Antibody variants against a DUF2218 domain-containing protein from Chloroflexota

Target sequence, possibly a single domain of the protein: METNVLTAEATVATANASKIMKWLCGHFKMKVPAEYNDVSGHVNFPFGVCTMTATDTALLIRVQAPDAESFERVKLVVSDHLERFGRKEALTVVWQN

Starting Fv, with heavy (HC) and light (LC) chains each numbered sequentially: VH: DVQLQESGPGLVKPSQSLSLTCTVTGYSITSVGDYNWIRQFPGNKLEWMGYIYDEELIDYNPSLKSRISITRDTSKNQFFLQLNSVTTEDTATYYCAIMSSSFEYWGQGTLVTVSA VL: DIVLTQSPTIMSVSPGEKVTLTCSASSSPEPSIMYWYQQKPGSSPKVWIYSDSVLASGVPARFSGSGSGTSYSLTISSMEAEDAASYFCLQETGDLFTFGGGTKLELK

Co-folded model of the target and the binder:
């Protein structure tokens, strides 16, 4: 898993980063292994991993996956759900390599 | 334009299985979204039954979990509902729906009557 | 189990009157999101309000949503004939979606 890992990062500006992060992690925890607190979160999908850090001004997101198909899946799953939960703020996710 | 069409038998006998197909045109079911089944009982009460995002992310209403299965066939652009061991209380209009951050699309619904 | 209560089951309102539809949840575990759906006879439900207050595309500005915790409302500032429909609230909590029983809004 370590030698061919694809990664991407996103920074989502929001004053509600901890709430959004806990919403995401709590949602996925019902389906896949996830751990989180007020400032960090970690979600283990079958196809990849998402880690998050909440600051006072932003949610920092990192995803990783072992191949290109899984990489697109983990990015899409995370961005779709974050954008749903962030509708009041019109949040969007822009991935950076 | 995105269209969803439910299909399957309109009449099912008690203790049998109810099987429905949602055929999607204008949107690939491998694209982003939750692919849902919702039913509406006589008297208009709505119940969310479950969804599939992909084969590794599926979620069911706990009240149905022991007898429901939602699957898909990406080569036909279809997703499916199977509800086992039906009773007359499963008589309802069944909808399929795609839900995402950007949109919701619903089928027109299909009535399934469970009767001896 | 969470129960969403919408009362009354039927409401009759004259054109131009203000309408307030209510939805009460038996609990509101965090996180939760509230939605409103409109359904006209013979049609499937349509999402009307997301996230307690965000109007879906094409919804007239006379509609608004508000609430928090266990108490939510949908308001129509001035009733129009086309607003006659059934309205359902929906609560999303984790992996569970629960609909309210609906209120049928009729034009008097």
């Amino acid at each position: 898993m370590e030698t061919n890992v694809l990664t991407a990062e996103a920074t989502v500006a929001t004053a509600n980063a901890s709430k959004i992060m806990k919403w995401l992690c709590g949602h996925f925890k019902m389906k896949v292994p996830a751990e989180y607190n007020d400032v960090s979160g970690h979600v283990n999908f079958p196809f990849g991993v998402c880690t998050m850090t909440a600051t006072d001004t932003a949610l920092l997101i990192r995803v990783q996956a072992p191949d290109a198909e899984s990489f697109e899946r983990v990015k899409l799953v995370v961005s779709d759900h974050l954008e749903r939960f962030g509708r009041k703020e019109a949040l969007t996710v822009v991935w950076q390599n | 334009d995105v269209q969803l069409q439910e299909s399957g038998p309109g009449l099912v006998k008690p203790s049998q299985s109810l099987s429905l197909t949602c055929t999607v045109t204008g949107y690939s079911i491998t694209s982003v979204g939750d692919y849902n089944w919702i039913r509406q009982f006589p008297g208009n009460k709505l119940e969310w039954m479950g969804y599939i995002y992909d084969e590794e992310l599926i979620d069911y209403n706990p009240s149905l979990k022991s007898r429901i299965s939602i699957t898909r066939d990406t080569s036909k652009n279809q997703f499916f509902l199977q509800l086992n061991s039906v009773t007359t209380e499963d008589t309802a209009t069944y909808y399929c729906a795609i839900m995402s951050s950007s949109f919701e699309y619903w089928g027109q619904g299909t009535l399934v009557t469970v009767s001896a | 189990d969470i129960v969403l209560t919408q009362s009354p089951t039927i409401m009759s309102v004259s054109p131009g009157e203000k309408v307030t539809l209510t939805c009460s949840a038996s609990s509101s575990p965090e996180p939760s999101i509230m939605y409103w759906y409109q359904q006209k006879p013979g049609s499937s439900p349509k999402v009307w309000i997301y996230s307690d207050s965000v109007l879906a595309s094409g919804v007239p500005a006379r509609f608004s949503g508000s609430g928090s915790g266990t108490s939510y409302s949908l308001t129509i500032s001035s009733m129009e004939a086309e607003d006659a429909a059934s309205y359902f609230c929906l609560q999303e909590t984790g992996d569970l979606f629960t609909f309210g029983g609906g209120t049928k809004l009729e034009l008097k």

All structures and changes in binding described here are computational predictions, and none was checked by experiment.

What does the mutation LC Val54→Thr, in CDR-L2, do to predicted binding?

Result: The variant scores below the starting sequence, which remains the parent. LC Val54 rests against target Lys88, and with threonine the complex cannot be modelled reliably. A hydroxyl may suit the lysine's hydrocarbon stem less well than a methyl, but no structure supports this.

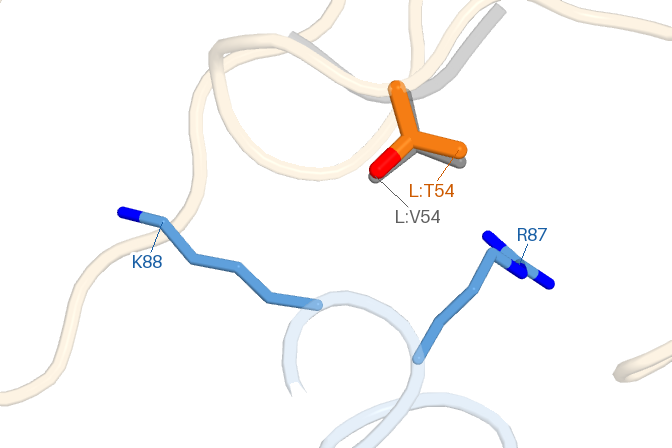
LC Val54→Thr near target Arg87 and Lys88, with the old side chain gray, the new one orange and target residues blue. Each close-up shows one of several predicted models, with close polar atoms joined by dashes; the description keeps to bonds found in a majority of the models.

How does HC Gly33→Ser, in CDR-H1, compare with the parent sequence?

Result: It is predicted to be tolerated, without gain, and is not kept. Neither residue makes lasting contact with the target. Elsewhere, the HC Ser100 backbone bond to target Arg87 and the LC Ile33 contact with target Trp23 disappear at no evident cost.

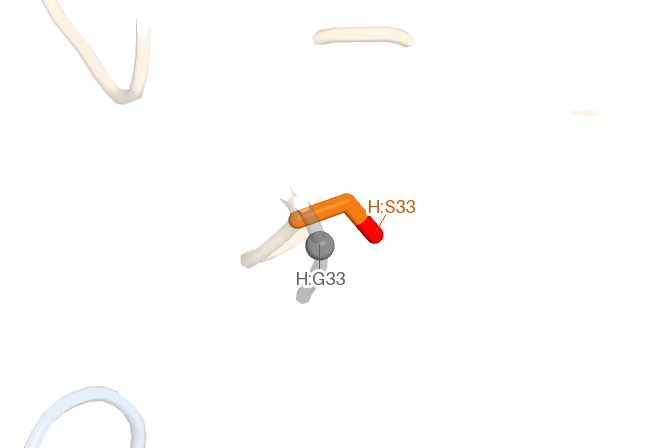
HC Gly33→Ser, with no target residue near enough to draw.

What follows from HC Ser101→Asp + LC Ser53→Glu, in CDR-H3 and CDR-L2?

Result: Predicted affinity falls, and the pair is dropped. HC Ser101 hydrogen-bonds to target Asp80 and Arg87 and lies against Glu83 and Arg84, while LC Ser53 grazes target Lys88. The variant has no dependable structure. Repulsion between HC Asp101 and the target's acids is plausible, though either mutation could be responsible.

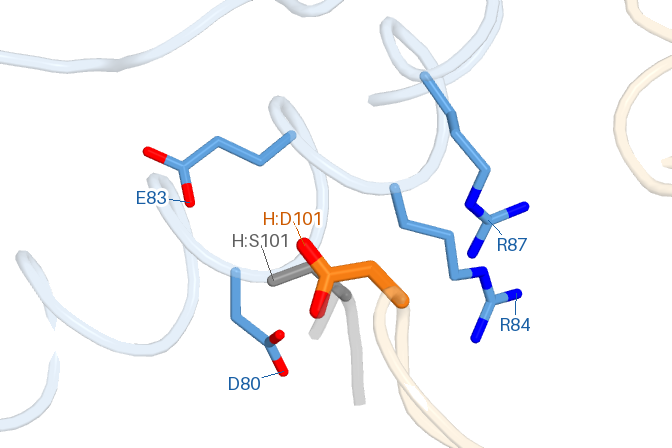
HC Ser101→Asp among target Asp80, Glu83, Arg84 and Arg87.

How does HC Gly33→Arg fare in CDR-H1?

Result: It is predicted to strengthen binding and gives the new parent sequence. Arginine forms a salt bridge with target Asp80 where glycine had no steady partner, and HC Tyr53 gains a hydrogen bond to target His81. Length and positive charge probably supply what serine could not.

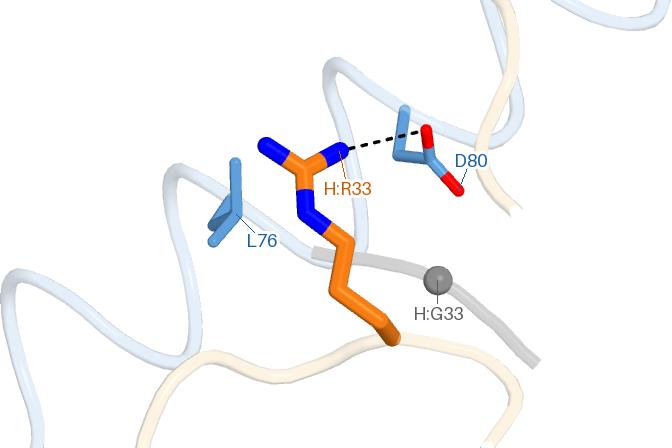
HC Gly33→Arg beside target Leu76 and Asp80.

What is the effect of HC Asp59→Ser + LC Gly94→Leu, in CDR-H2 and CDR-L3?

Result: Predicted affinity rises, and both mutations are carried forward. HC Ser59 gives up the aspartate's salt bridge to target Lys31. LC Leu94 retains the backbone hydrogen bond to target His27 and adds side-chain contact with Gly26 and His27. The extra buried surface may outweigh the lost charge pair, but neither mutation is tested alone.

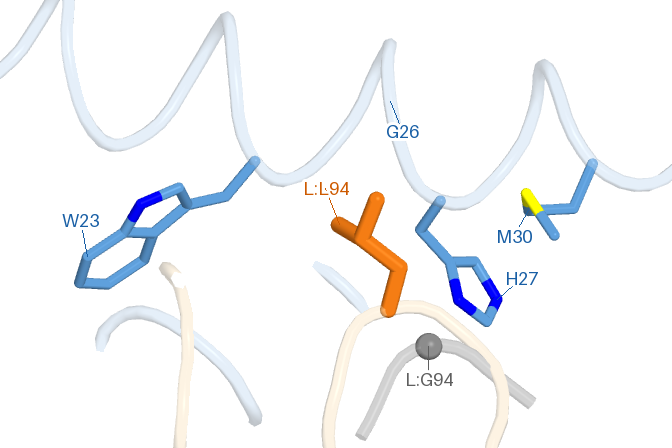
LC Gly94→Leu with target Trp23, Gly26, His27 and Met30.

How does HC Val32→Gly + HC Arg33→Gly + HC Asp34→Tyr + HC Glu56→Asp, spanning CDR-H1 and CDR-H2, compare?

Result: The set is predicted to be advantageous and becomes the parent sequence. HC Gly32 sheds the valine's contacts with target Arg73 and Val77, and HC Gly33 replaces the salt bridge to target Asp80 with a backbone hydrogen bond. HC Tyr34 trades a salt bridge to target Arg84 for packing against His81 and Arg84, plus a hydrogen bond to His81. HC Asp56 stays against target Pro46 and pairs with Arg73. The glycines may let the loop settle closer, though credit cannot be divided.

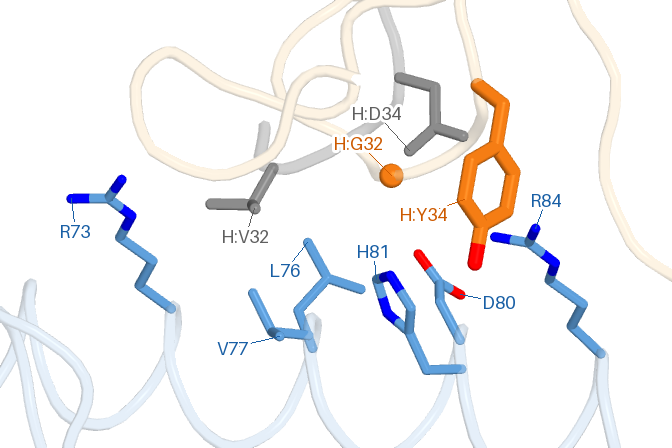
HC Asp34→Tyr and HC Val32→Gly near target Arg73, Leu76, Val77, Asp80, His81 and Arg84.

What happens with HC Tyr34→Trp + HC Ser101→Lys, in CDR-H1 and CDR-H3?

Result: Predicted affinity is higher, and this variant takes over as parent. HC Trp34 loses the hydrogen bond to target His81 but covers Asp80, His81 and Arg84. Where serine only leaned on target Glu83, HC Lys101 forms salt bridges with Asp80 and Glu83 and lies along Arg84. A broader ring and a complementary charge could each contribute.

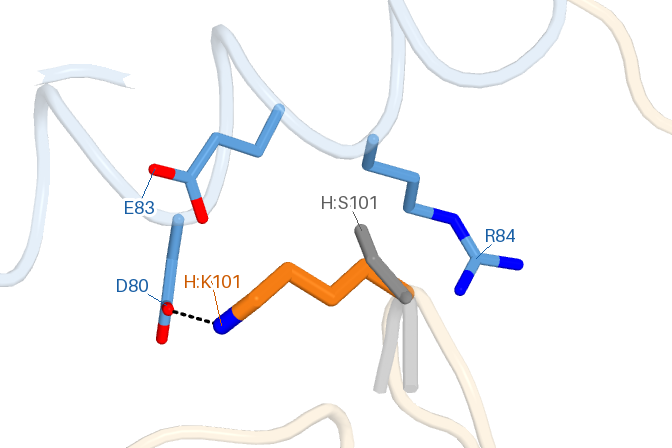
HC Ser101→Lys with target Asp80, Glu83 and Arg84.

What does LC Tyr35→Ile + LC Phe97→Leu do in CDR-L1 and CDR-L3?

Result: The variant scores level with the parent sequence and is set aside. Both rings only brush target Arg84, with LC Tyr35 also skimming Arg87, and their smaller replacements lose touch with the target. These marginal contacts appear to count for little.

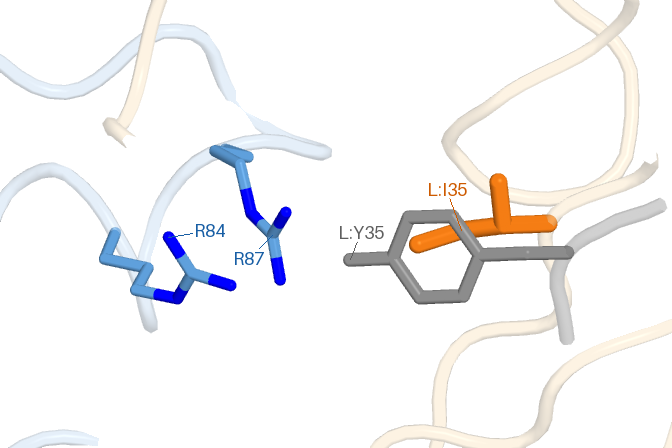
LC Tyr35→Ile near target Arg84 and Arg87.

How does HC Asp56→Glu, in CDR-H2, affect the prediction?

Result: Predicted affinity is essentially unchanged, so aspartate stays. Glutamate keeps the contact with target Pro46 but loses the salt bridge to Arg73, and HC Arg72 comes close to that like-charged residue. The bridge seems dispensable, perhaps because HC Asp54 also pairs with target Arg73.

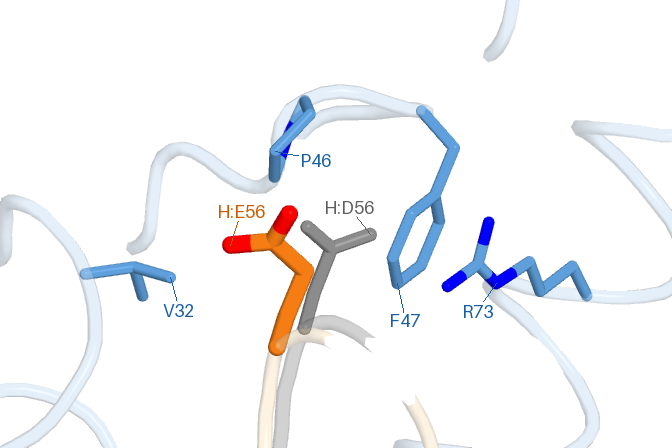
HC Asp56→Glu with target Val32, Pro46, Phe47 and Arg73.

And LC Asp52→Glu, in CDR-L2?

Result: It is predicted to be neutral, and the parent sequence stands. Either acid forms a salt bridge with target Lys88, whose flexible side chain can presumably accommodate the difference in length.

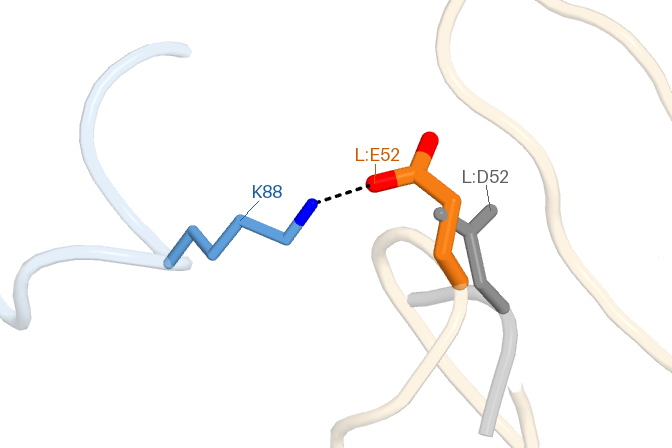
LC Asp52→Glu beside target Lys88.

What comes of HC Tyr53→Asp + LC Pro31→Val, in CDR-H2 and CDR-L1?

Result: The variant scores far below the parent sequence and is discarded. HC Tyr53 lies across target Val77, Asp80 and His81 and hydrogen-bonds to Asp80, while LC Pro31 sits against target Trp23 and Phe85. No trustworthy complex emerges for the variant. Placing an acid near target Asp80 may hurt, as may losing the proline's rigid ring.

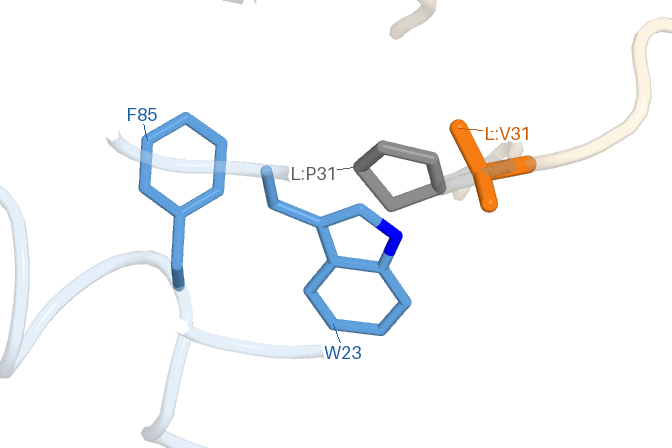
LC Pro31→Val, laid onto the parent's pose, with target Trp23 and Phe85.

How does HC Trp34→Asp + HC Asp54→Gly + HC Asp56→Glu + LC Asp95→Gly, across CDR-H1, CDR-H2 and CDR-L3, perform?

Result: Predicted affinity falls steeply, and none of these is retained. HC Asp34 pairs with target Arg84 but gives up the ring's broad coverage. HC Gly54 loses the salt bridge to target Arg73, though HC Glu56 keeps its own. LC Gly95 forfeits the bridge to target Lys31 and the packing against His27 and Met30. HC Lys101 also loses its bridge to target Asp80. Since HC Glu56 alone is tolerated, the cause probably lies among the other mutations.

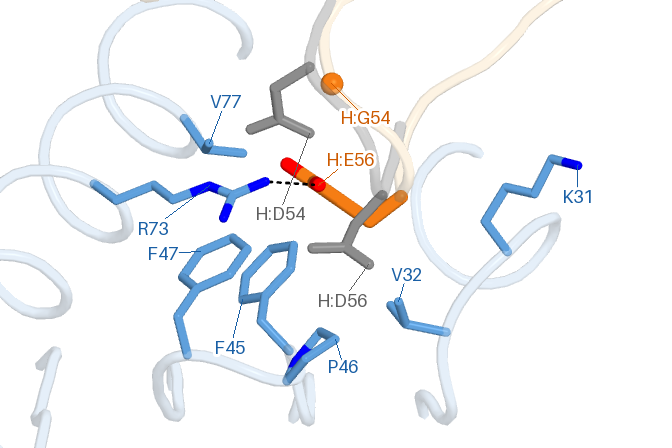
HC Asp56→Glu and HC Asp54→Gly near target Lys31, Val32, Phe45, Pro46, Phe47, Arg73 and Val77.

What is predicted for HC Tyr51→Phe + HC Ser59→Leu, both in CDR-H2?

Result: The pair is predicted to be severely damaging and is left behind. Before and after, these positions make only glancing contact around target His27 and Lys31, which explains little of the drop. LC Asp95 does lose its salt bridge to target Lys31, so removing the hydroxyls may disturb a polar pocket around the lysine.

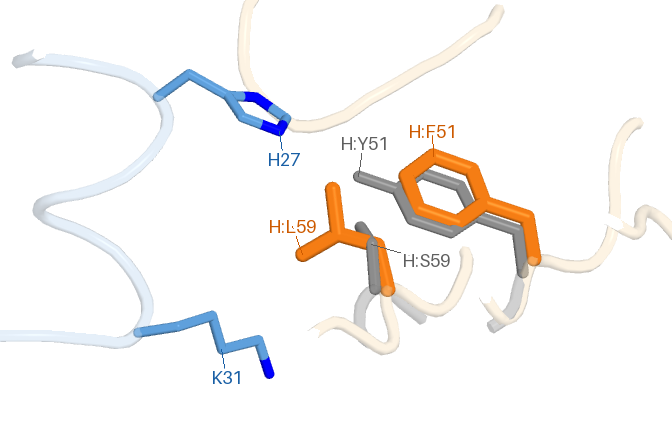
HC Tyr51→Phe and HC Ser59→Leu beside target His27 and Lys31.

What does HC Asp56→Gly do in CDR-H2?

Result: It scores about the same as the parent sequence, which is kept. Glycine abandons target Pro46 and Arg73 and only skims Lys31 and Val32. Together with the glutamate variant, this suggests that the side chain here contributes little.

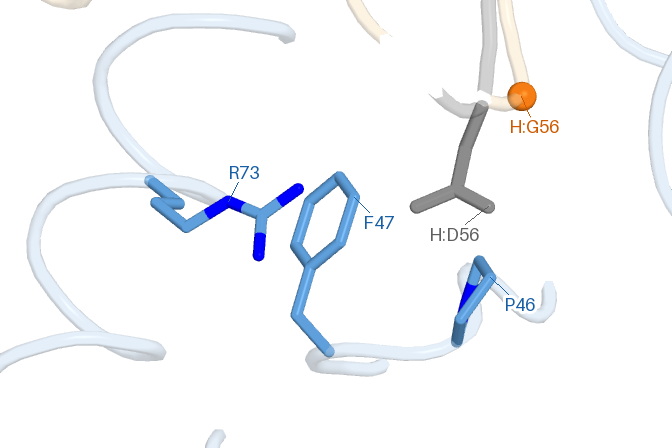
HC Asp56→Gly with target Pro46, Phe47 and Arg73.

How does HC Leu57→Tyr + LC Ile33→Glu, in CDR-H2 and CDR-L1, turn out?

Result: Predicted affinity is much lower, so the parent sequence is unchanged. HC Tyr57 still meets target Phe28 and Lys31 but loses the leucine's contact with Val77. LC Ile33 grazes target Lys88, whereas the glutamate lies against Trp23. LC Leu94 loses target Trp23 and its backbone bond to His27, and LC Asp95 loses its bridge to target Lys31. Either a bulky ring or a charge beside the tryptophan might unsettle this region.

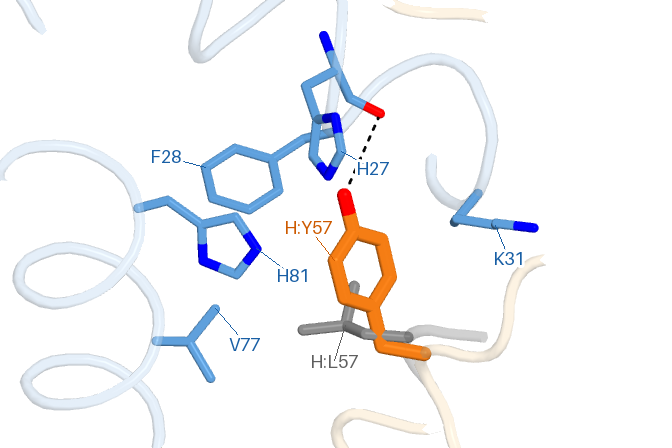
HC Leu57→Tyr among target His27, Phe28, Lys31, Val77 and His81.

What about HC Leu57→Val, in CDR-H2?

Result: It is predicted to weaken binding, and leucine stays. Valine reaches target Phe28 but no longer Lys31 or Val77. LC Asp95 again loses its bridge to target Lys31, and a new one between HC Glu55 and target Arg73 does not make up the difference. Leucine's size and shape seem to fit this largely hydrophobic spot.

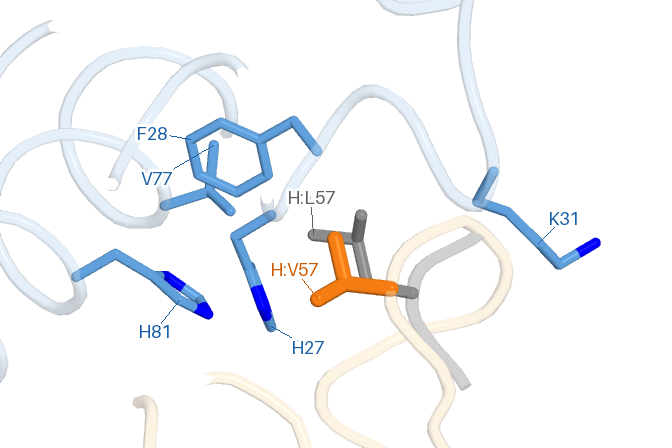
HC Leu57→Val among target His27, Phe28, Lys31, Val77 and His81.

What is the effect of HC Tyr53→Val, in CDR-H2?

Result: Predicted affinity falls, and the mutation is dropped. Valine only brushes target His81, losing the tyrosine's packing against Val77 and Asp80 and its hydrogen bond to Asp80. This isolated change suggests that the ring and hydroxyl matter, and their loss may partly explain the earlier variant containing HC Asp53.

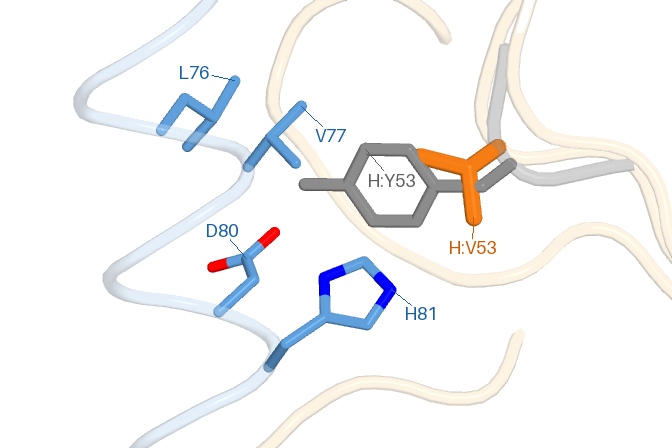
HC Tyr53→Val with target Leu76, Val77, Asp80 and His81.

How does HC Gly32→Ile, in CDR-H1, compare?

Result: It scores below the parent sequence and is not adopted. Isoleucine presses against target Leu76 and Asp80, which glycine scarcely reaches, but HC Lys101 loses its salt bridge and HC Tyr53 its packing with target Asp80. The added bulk appears to displace more useful contacts.

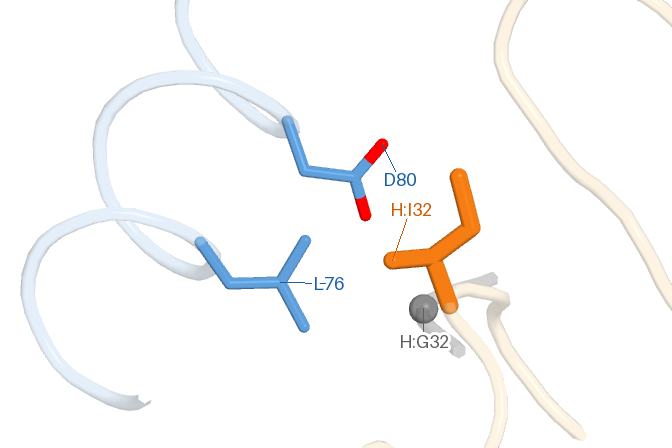
HC Gly32→Ile beside target Leu76 and Asp80.

The best design is the one obtained with HC Tyr34→Trp + HC Ser101→Lys. It scores far above the start, and its interface is modelled with confidence. Its net mutations are HC Val32→Gly + HC Asp34→Trp + HC Glu56→Asp + HC Asp59→Ser + HC Ser101→Lys + LC Gly94→Leu.

Final sequence: VH: DVQLQESGPGLVKPSQSLSLTCTVTGYSITSGGWYNWIRQFPGNKLEWMGYIYDEDLISYNPSLKSRISITRDTSKNQFFLQLNSVTTEDTATYYCAIMSKSFEYWGQGTLVTVSA VL: DIVLTQSPTIMSVSPGEKVTLTCSASSSPEPSIMYWYQQKPGSSPKVWIYSDSVLASGVPARFSGSGSGTSYSLTISSMEAEDAASYFCLQETLDLFTFGGGTKLELK

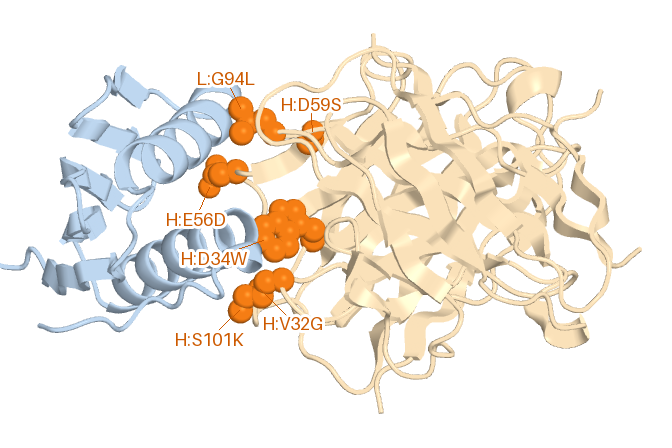
The whole final complex, with the target pale blue, the binder pale orange and side chains that differ from the start as orange spheres.

On the target's helical stretch from Val77 to Arg84, the predictions favor aromatic cover from HC Tyr53 and HC Trp34, a positive HC Lys101 facing target Asp80 and Glu83, and a small residue at HC position 32. Around target Trp23 to Lys31 and Phe85, they favor nonpolar packing from HC Leu57, LC Leu94 and LC Pro31. Acids at HC 54, LC 95 and LC 52 meet target Arg73, Lys31 and Lys88, respectively. Single mutations support HC Tyr53, HC Leu57, HC Gly32 and, less securely, LC Val54, while the other preferences rest on combined changes or modelled contacts.

HC position 56 is permissive, and LC position 52 accepts either acid. The predictions argue against shrinking HC Tyr53 or HC Leu57 and against crowding target Asp80. More tentatively, they disfavor placing acids near target Asp80 and Glu83 or making HC positions 51 and 59 nonpolar together beside target Lys31.